# Side chain by side chain: a nanobody against PlyM22

The target is PlyM22: MARAKGLSRNMAAFLDMIGWSEIGDKLLAVSDDGYNVIVGSTPTKPKLFDDYAAHPQIYVKSVNSTAAGRYQILGKYATHYMAQLKLPDFAPASQDKIAIQLIRECKAVQLIEDGHIGRAITACKSRWASFEGAGYGQREHSIDDLISHFIAYGGVLAK

The starting nanobody, numbered sequentially along its chain, is: EVQLVESGGGVVQPGRSLRLSCAASGFTFPHYAMHWVRQAPGKGLEWIGNIYVTGTTKYNPSLKSLVTISRDDSTNTLYLQMNSLRAEDTAIYYCARPGPGVRESGDYLRSLEYWGKGTLVTVSS

Predicted starting complex, target first:
């Protein structure tokens, strides 16, 4: 579950949906709710970092990526957004704040708050490889599966 | 500079409960998972469990029903609640913190770099 304070019901559910989409239930269960997961992890062979002072900045050659944490944030993006947002660390609440900033840049905040989740997912598809239509050649979840998890995490659709 | 100080050990009767404490200092406690480990007389180290920064706990499957780990980040304190204690629970109990780096799940003991001196628990009738 998301850890930043002051989140609306729908924003918290949307963050939890992203965590499920990027990490998956099994890997979430064997880690610190996805917050300490390094890219290339599987449920049977997780790669975990245990120090939240900063983004781990570990390049995983097999997947050509530095992605880490619950929202699989690239090392260069963590450096940029931690400076922009004046974050003191890469702890769970700080990771949530980075993800919210990415959502804001996709212009999806109001879509999420109003419950237009299919449109919000589409607006954010360039940011998360596991979203339908992202096009990065990685596993993708359908918009219907994403919305189902948003609801399961306590989100409310429009109407 | 990292210091971990366990307390709450002693002699207890079988079937009783006991709560151990670990006072942490010299590091940013809320940035780290924290662990409990025990060593019975003449035995090797046995990992008990951990608690992550989010409060998520993982336990040794053989001990899962007997123990509860909690943390208080406002006082930099780690706790171990043990219930229905048996003679085989007699051990030195250590709190520990991981070092830097990457680990696989289940490689808990090798990842632990900072240890307290331990507190002795003796379960005796």
């Amino acid at each position: 579950m998301a850890r930043a304070k002051g989140l609306s019901r729908n924003m918290a559910a949307f963050l939890d949906m992203i965590g499920w989409s990027e990490i998956g239930d099994k890997l979430l269960a064997v880690s610190d709710d996805g917050y300490n997961v390094i890219v290339g992890s599987t449920p049977t062979k997780p790669k975990l970092f245990d120090d939240y002072a900063a983004h781990p900045q570990i390049y995983v050659k097999s997947v050509n990526s530095t992605a880490a944490g619950r929202y699989q944030i690239l090392g260069k993006y963590a450096t940029h957004y931690m400076a922009q947002l004046k974050l003191p660390d890469f702890a769970p609440a700080s990771q949530d704040k980075i993800a919210i900033q990415l959502i804001r840049e996709c212009k999806a905040v109001q879509l999420i708050e109003d419950g237009h989740i299919g449109r919000a997912i589409t607006a954010c598809k360039s940011r998360w490889a596991s979203f339908e239509g992202a096009g990065y050649g990685q596993r993708e979840h359908s918009i219907d599966d994403l919305i189902s998890h948003f609801i399961a995490y306590g989100g409310v659709l429009a109407k | 500079e990292v210091q971990l100080v366990e307390s709450g050990g002693g002699v207890v009767q079988p079937g009783r409960s006991l709560r151990l404490s670990c006072a942490a200092s010299g590091f940013t406690f809320p940035h780290y998972a924290m662990h409990w480990v025990r060593q019975a007389p003449g035995k090797g180290l046995e990992w008990i469990g951990n608690i992550y920064v989010t409060g998520t706990t993982k336990y040794n499957p053989s001990l899962k029903s007997l123990v509860t780990i909690s943390r208080d980040d406002s006082t930099n304190t780690l706790y171990l609640q043990m219930n229905s204690l048996r003679a085989e629970d007699t051990a030195i109990y250590y709190c520990a913190r991981p070092g830097p780096g990457v680990r696989e799940s289940g490689d808990y003991l090798r990842s632990l770099e900072y240890w307290g001196k331990g507190t002795l628990v003796t379960v005796s009738s």

Every structure and every effect described here is a computed prediction, not a measurement.

## Mutant 1: V53→K/T54→Y

With V53→K/T54→Y, the binder is predicted to bind far less tightly. In the starting design, these CDR2 residues both touch target P92, and T54 hydrogen-bonds to target D32. The mutant has no reliable binding pose. Two larger side chains may overcrowd this spot, though their effects cannot be separated.

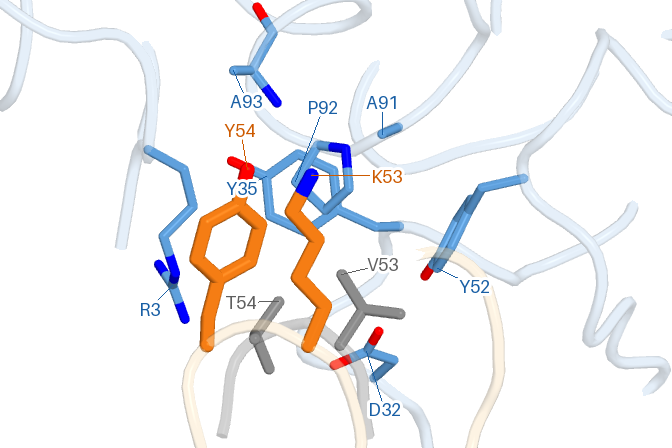
V53→K/T54→Y overlaid on the earlier pose near target D32, Y35, Y52 and P92, with old side chains gray, new ones orange and target residues blue. Each close-up shows one of several predicted models, with close polar atoms joined by dashes; some don't hold up in repeat predictions, and the text doesn't count them.

## Mutant 2: Y52→P/R103→L

The expected effect of Y52→P/R103→L on affinity is strongly detrimental. Binder Y52, in CDR2, normally rests against target S31 and D32, while R103, in CDR3, forms a salt bridge with target D50. The mutant cannot be placed with confidence. Proline removes an aromatic ring and leucine a charge, and either change could contribute.

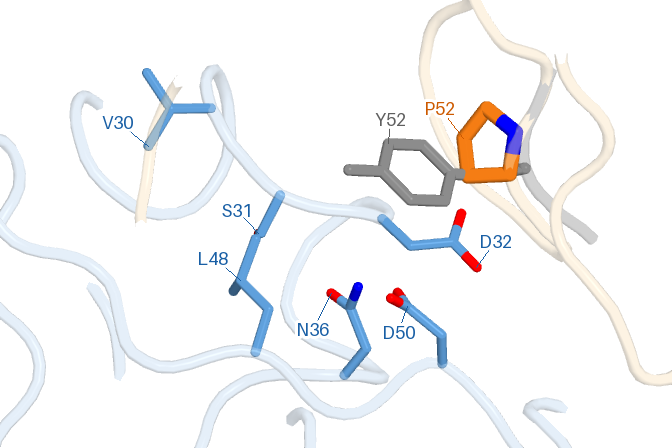
Y52→P overlaid on the earlier pose, beside target V30, S31 and D32.

## Mutant 3: S105→G

The S105→G variant, modelled in complex with the target, is a stronger binder. Serine at this CDR3 position leans on target P46, whereas glycine makes a backbone-to-backbone hydrogen bond with it. Dropping the side chain probably lets the loop settle into the geometry that bond needs. Binder R103 loses its packing against target D50, but S105→G is carried forward as the running best.

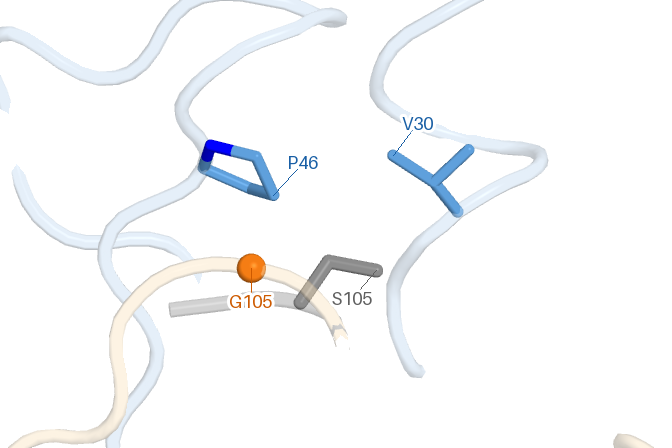
S105→G with target V30 and P46.

## Mutant 4: G101→W

Predicted binding under G101→W is severely impaired. This CDR3 glycine only grazes target L48, F49 and D50, and tryptophan makes no firmer contact. Binder Y32 and V102 actually gain packing, so the contacts do not explain the drop. The loop may need a backbone shape that glycine adopts most easily.

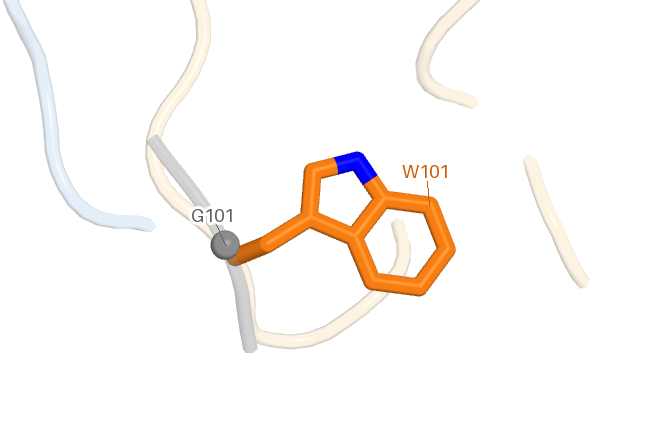
G101→W, with no target residue near enough to be drawn.

## Mutant 5: Y52→H

With Y52→H in place, the target is predicted to be engaged far worse than by the running best. Histidine still touches target D32 but no longer S31, and binder K58 loses its hydrogen bond to the backbone of target A29. The smaller, more polar ring seems to cover too little of this surface.

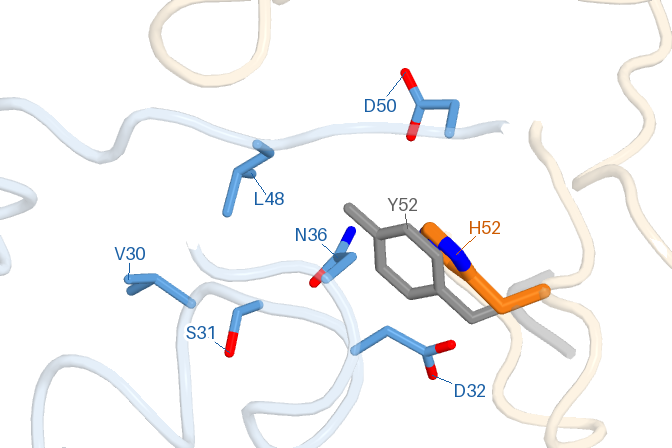
Y52→H with target V30, S31, D32 and N36.

## Mutant 6: P98→N

P98→N leaves the nanobody about as good a binder in the prediction. Proline and asparagine both lie against target D50, suggesting that this CDR3 position does not depend on proline's rigid ring. The running best keeps P98.

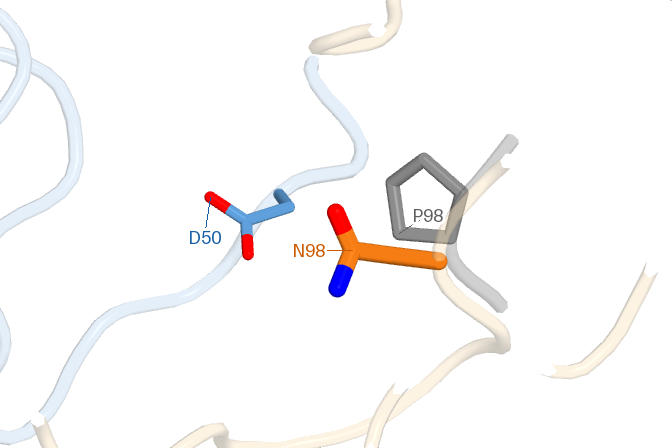
P98→N beside target D50.

## Mutant 7: Y52→K

With Y52→K, the binder is expected to bind much less tightly. Tyrosine's contacts with target S31 and D32 give way to a complex with no dependable pose. Lysine might look like a natural partner for an aspartate, but a flexible, charged chain apparently cannot stand in for a broad ring here.

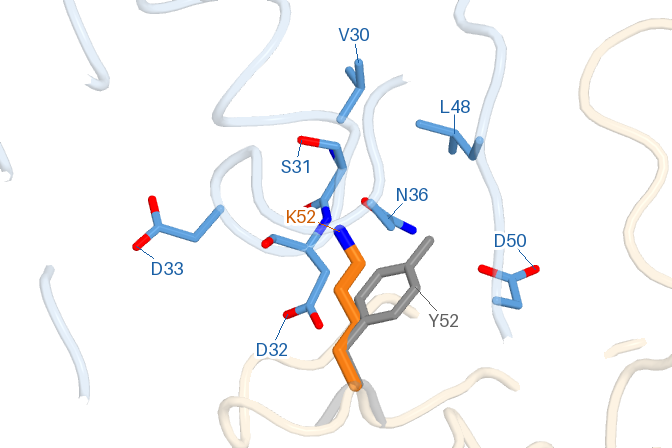
Y52→K overlaid on the earlier pose, near target S31, D32 and D33.

## Mutant 8: G106→F

The predicted effect of G106→F on affinity is beneficial. Glycine at this CDR3 position has no lasting contact with the target, while phenylalanine reaches target V30, T44 and P46. Covering that largely nonpolar patch is the likely source of the gain.

Elsewhere, binder V53 and T54 gain backbone hydrogen bonds to target D32, and binder Y32 now meets target D50, although R103 loses its salt bridge to that aspartate. G106→F joins S105→G in the running best.

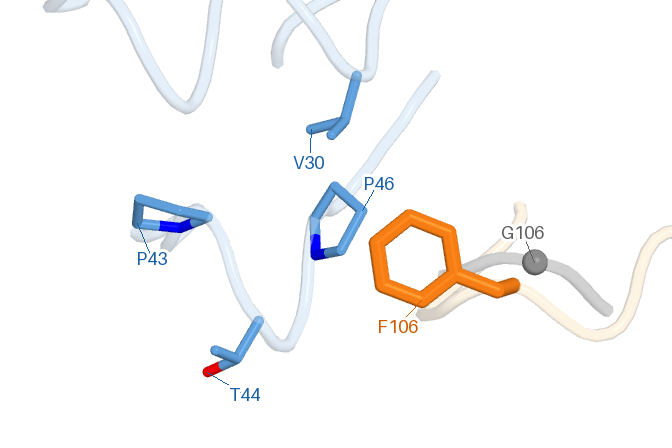
G106→F with target V30, P43, T44 and P46.

## Mutant 9: G101→N/F106→M

Modelled with the target, the G101→N/F106→M variant is a much weaker binder. In the running best, G101 shares a backbone hydrogen bond with target D50, which asparagine merely brushes. Methionine at binder position 106 retains target V30 and P46 but gives up T44. Either loss could matter, and the return of the salt bridge between binder R103 and target D50 does not make up for them.

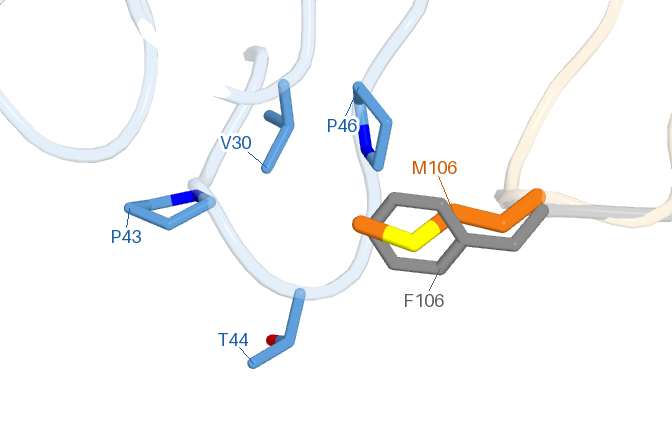
F106→M with target V30, P43, T44 and P46.

## Mutant 10: V102→I

Computed binding under V102→I is essentially preserved. Both branched, nonpolar side chains sit against target I38 and I58, so the extra carbon in CDR3 finds no new partner. The backbone bond between binder G101 and target D50 disappears at no evident cost, suggesting that this bond alone does not explain the previous result. The running best keeps V102.

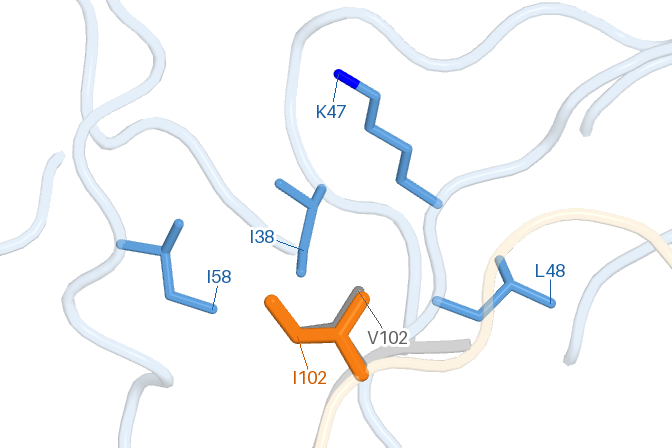
V102→I with target I38, K47, L48 and I58.

## Mutant 11: Y52→W

With Y52→W in place, the target is predicted to be engaged about as well as by the running best. Tryptophan holds on to target S31 and D32 and adds V30, while binder K58 loses its own contact with V30. Set beside histidine and lysine, this suggests that the position needs a large aromatic face. Tyrosine stays.

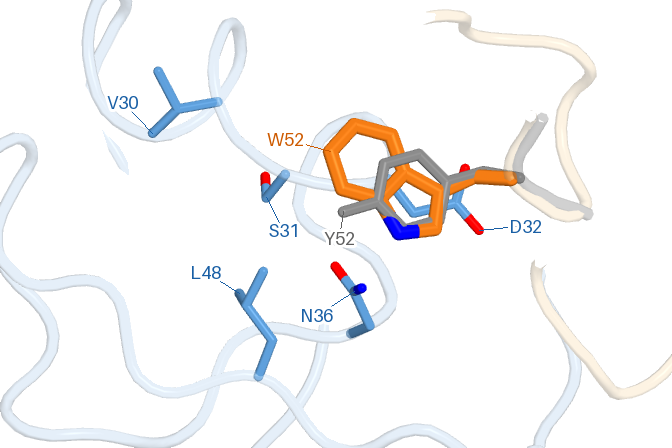
Y52→W with target V30, S31, D32 and N36.

## Mutant 12: Y32→F/R103→M

Y32→F/R103→M makes the nanobody a stronger predicted binder. In CDR1, F32 gives up tyrosine's hydrogen bond to target D51 but still lies against D50 and D51. In CDR3, M103 keeps the backbone hydrogen bond to L48 on the target's strand, and arginine's salt bridge is already absent from the running best. Binder V102 slips away from target I58.

No new contact explains the gain, and neither mutation can be credited alone. One possibility is that less polar side chains shed their water more cheaply on binding. Both are carried forward.

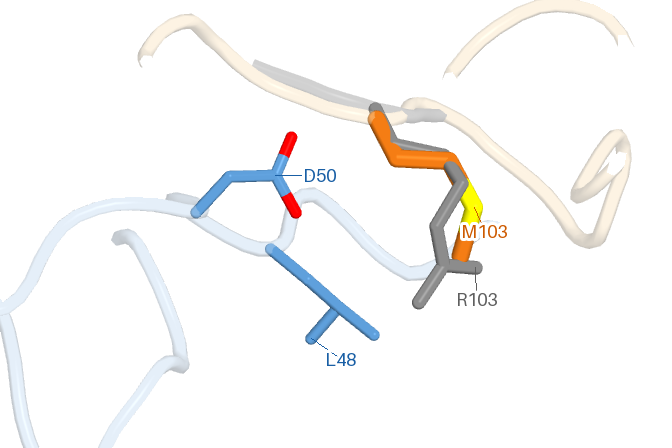
R103→M with target L48 and D50.

## Mutant 13: P98→R

With P98→R, the binder is computed to bind far less tightly. Proline sits against target D50, whereas arginine touches target A53, and the nanobody adopts a different pose. Since asparagine is tolerated here, arginine's length or charge is the likely problem, despite the aspartates nearby.

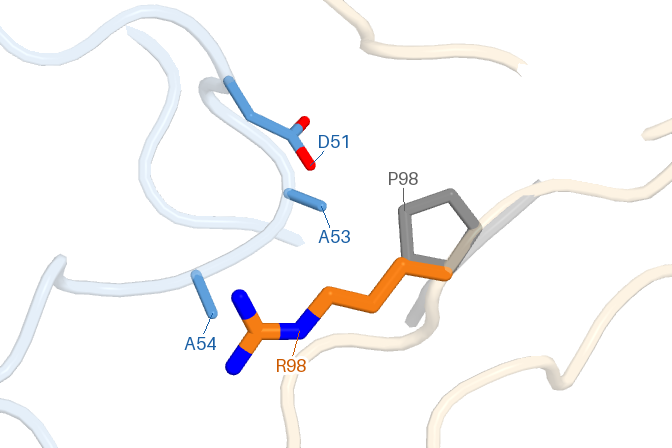
P98→R with the old binder overlaid on the new pose, near target D51, A53 and A54.

## Mutant 14: T54→I/G99→N

The expected effect of T54→I/G99→N on affinity is severely detrimental. Binder T54 nestles among target R3, D32, Y35 and P92, while G99 in CDR3 only skims target D50. No trustworthy pose emerges for the mutant. Isoleucine lacks the hydroxyl that threonine offers target D32, and asparagine may restrict the CDR3 backbone, so either could be responsible.

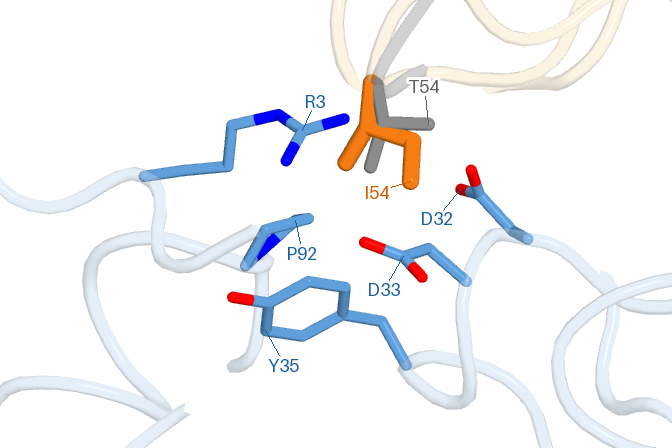
T54→I overlaid on the earlier pose, among target R3, D32, Y35 and P92.

## Mutant 15: T54→Y/V102→Y

Predicted binding under T54→Y/V102→Y is impaired. Binder Y54 keeps target R3 and P92 but loses Y35 and its hydrogen bonds to D32, and binder V53 loses its backbone bond to D32 as well. Binder Y102 adds target F49 and I58 to its contacts with I38 and K47. The lost CDR2 bonds plausibly outweigh the extra packing, though neither mutation is tested alone. Neither is kept.

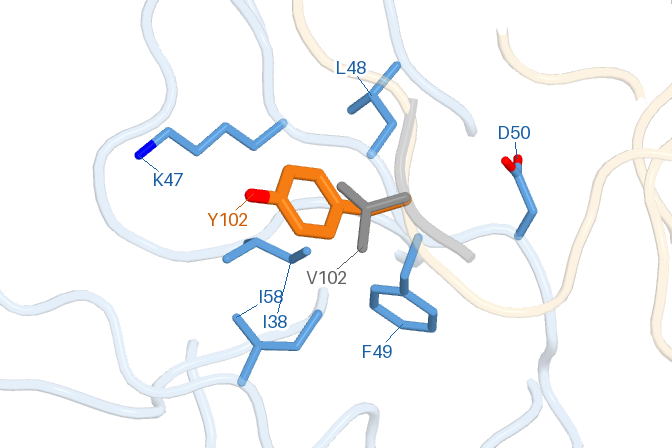
V102→Y with target I38, K47, F49 and I58.

## The best design overall

Mutant 12, carrying Y32→F/R103→M/S105→G/G106→F, ranks highest. Its interface is modelled with confidence, and it is predicted to bind far better than the starting nanobody.

Its sequence is: EVQLVESGGGVVQPGRSLRLSCAASGFTFPHFAMHWVRQAPGKGLEWIGNIYVTGTTKYNPSLKSLVTISRDDSTNTLYLQMNSLRAEDTAIYYCARPGPGVMEGFDYLRSLEYWGKGTLVTVSS

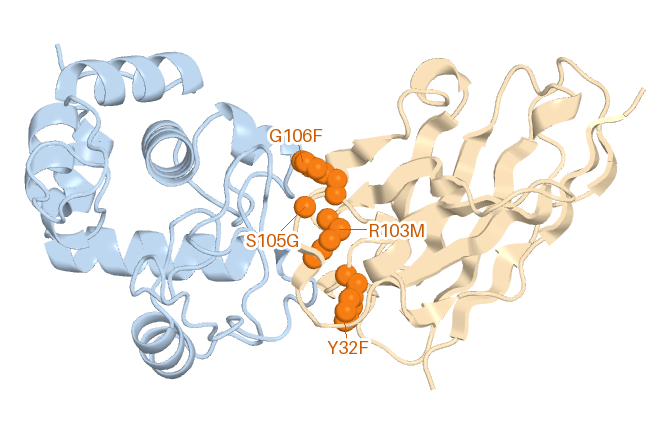
The whole final complex, with the target pale blue, the binder pale orange and the side chains that differ from the start as orange spheres.

## What PlyM22 wants from a binder

The predictions favor a CDR3 that runs along the target's short strand and its flanks, with binder G101, M103 and G105 making backbone hydrogen bonds to target D50, L48 and P46. Glycine is preferred at binder positions 101 and 105. Nonpolar side chains complete the fit, with valine or isoleucine at 102 against target I38, and phenylalanine at 106 over target V30, T44 and P46.

In CDR2, they favor a large aromatic at binder position 52 and retaining the compact V53 and T54, which hydrogen-bond to target D32. Every T54 replacement fares worse, though always alongside a second mutation. In CDR1, the unvaried H31 hydrogen-bonds to target Y52 and D89, and phenylalanine suits binder position 32, at least when paired with M103.

The changes predicted to weaken binding on their own are histidine or lysine at binder position 52, arginine at 98 and tryptophan at 101. Although this face of PlyM22 is rich in aspartates, no mutant that adds a positive charge helps. The predictions instead favor backbone hydrogen bonds and well-fitted, uncharged side chains.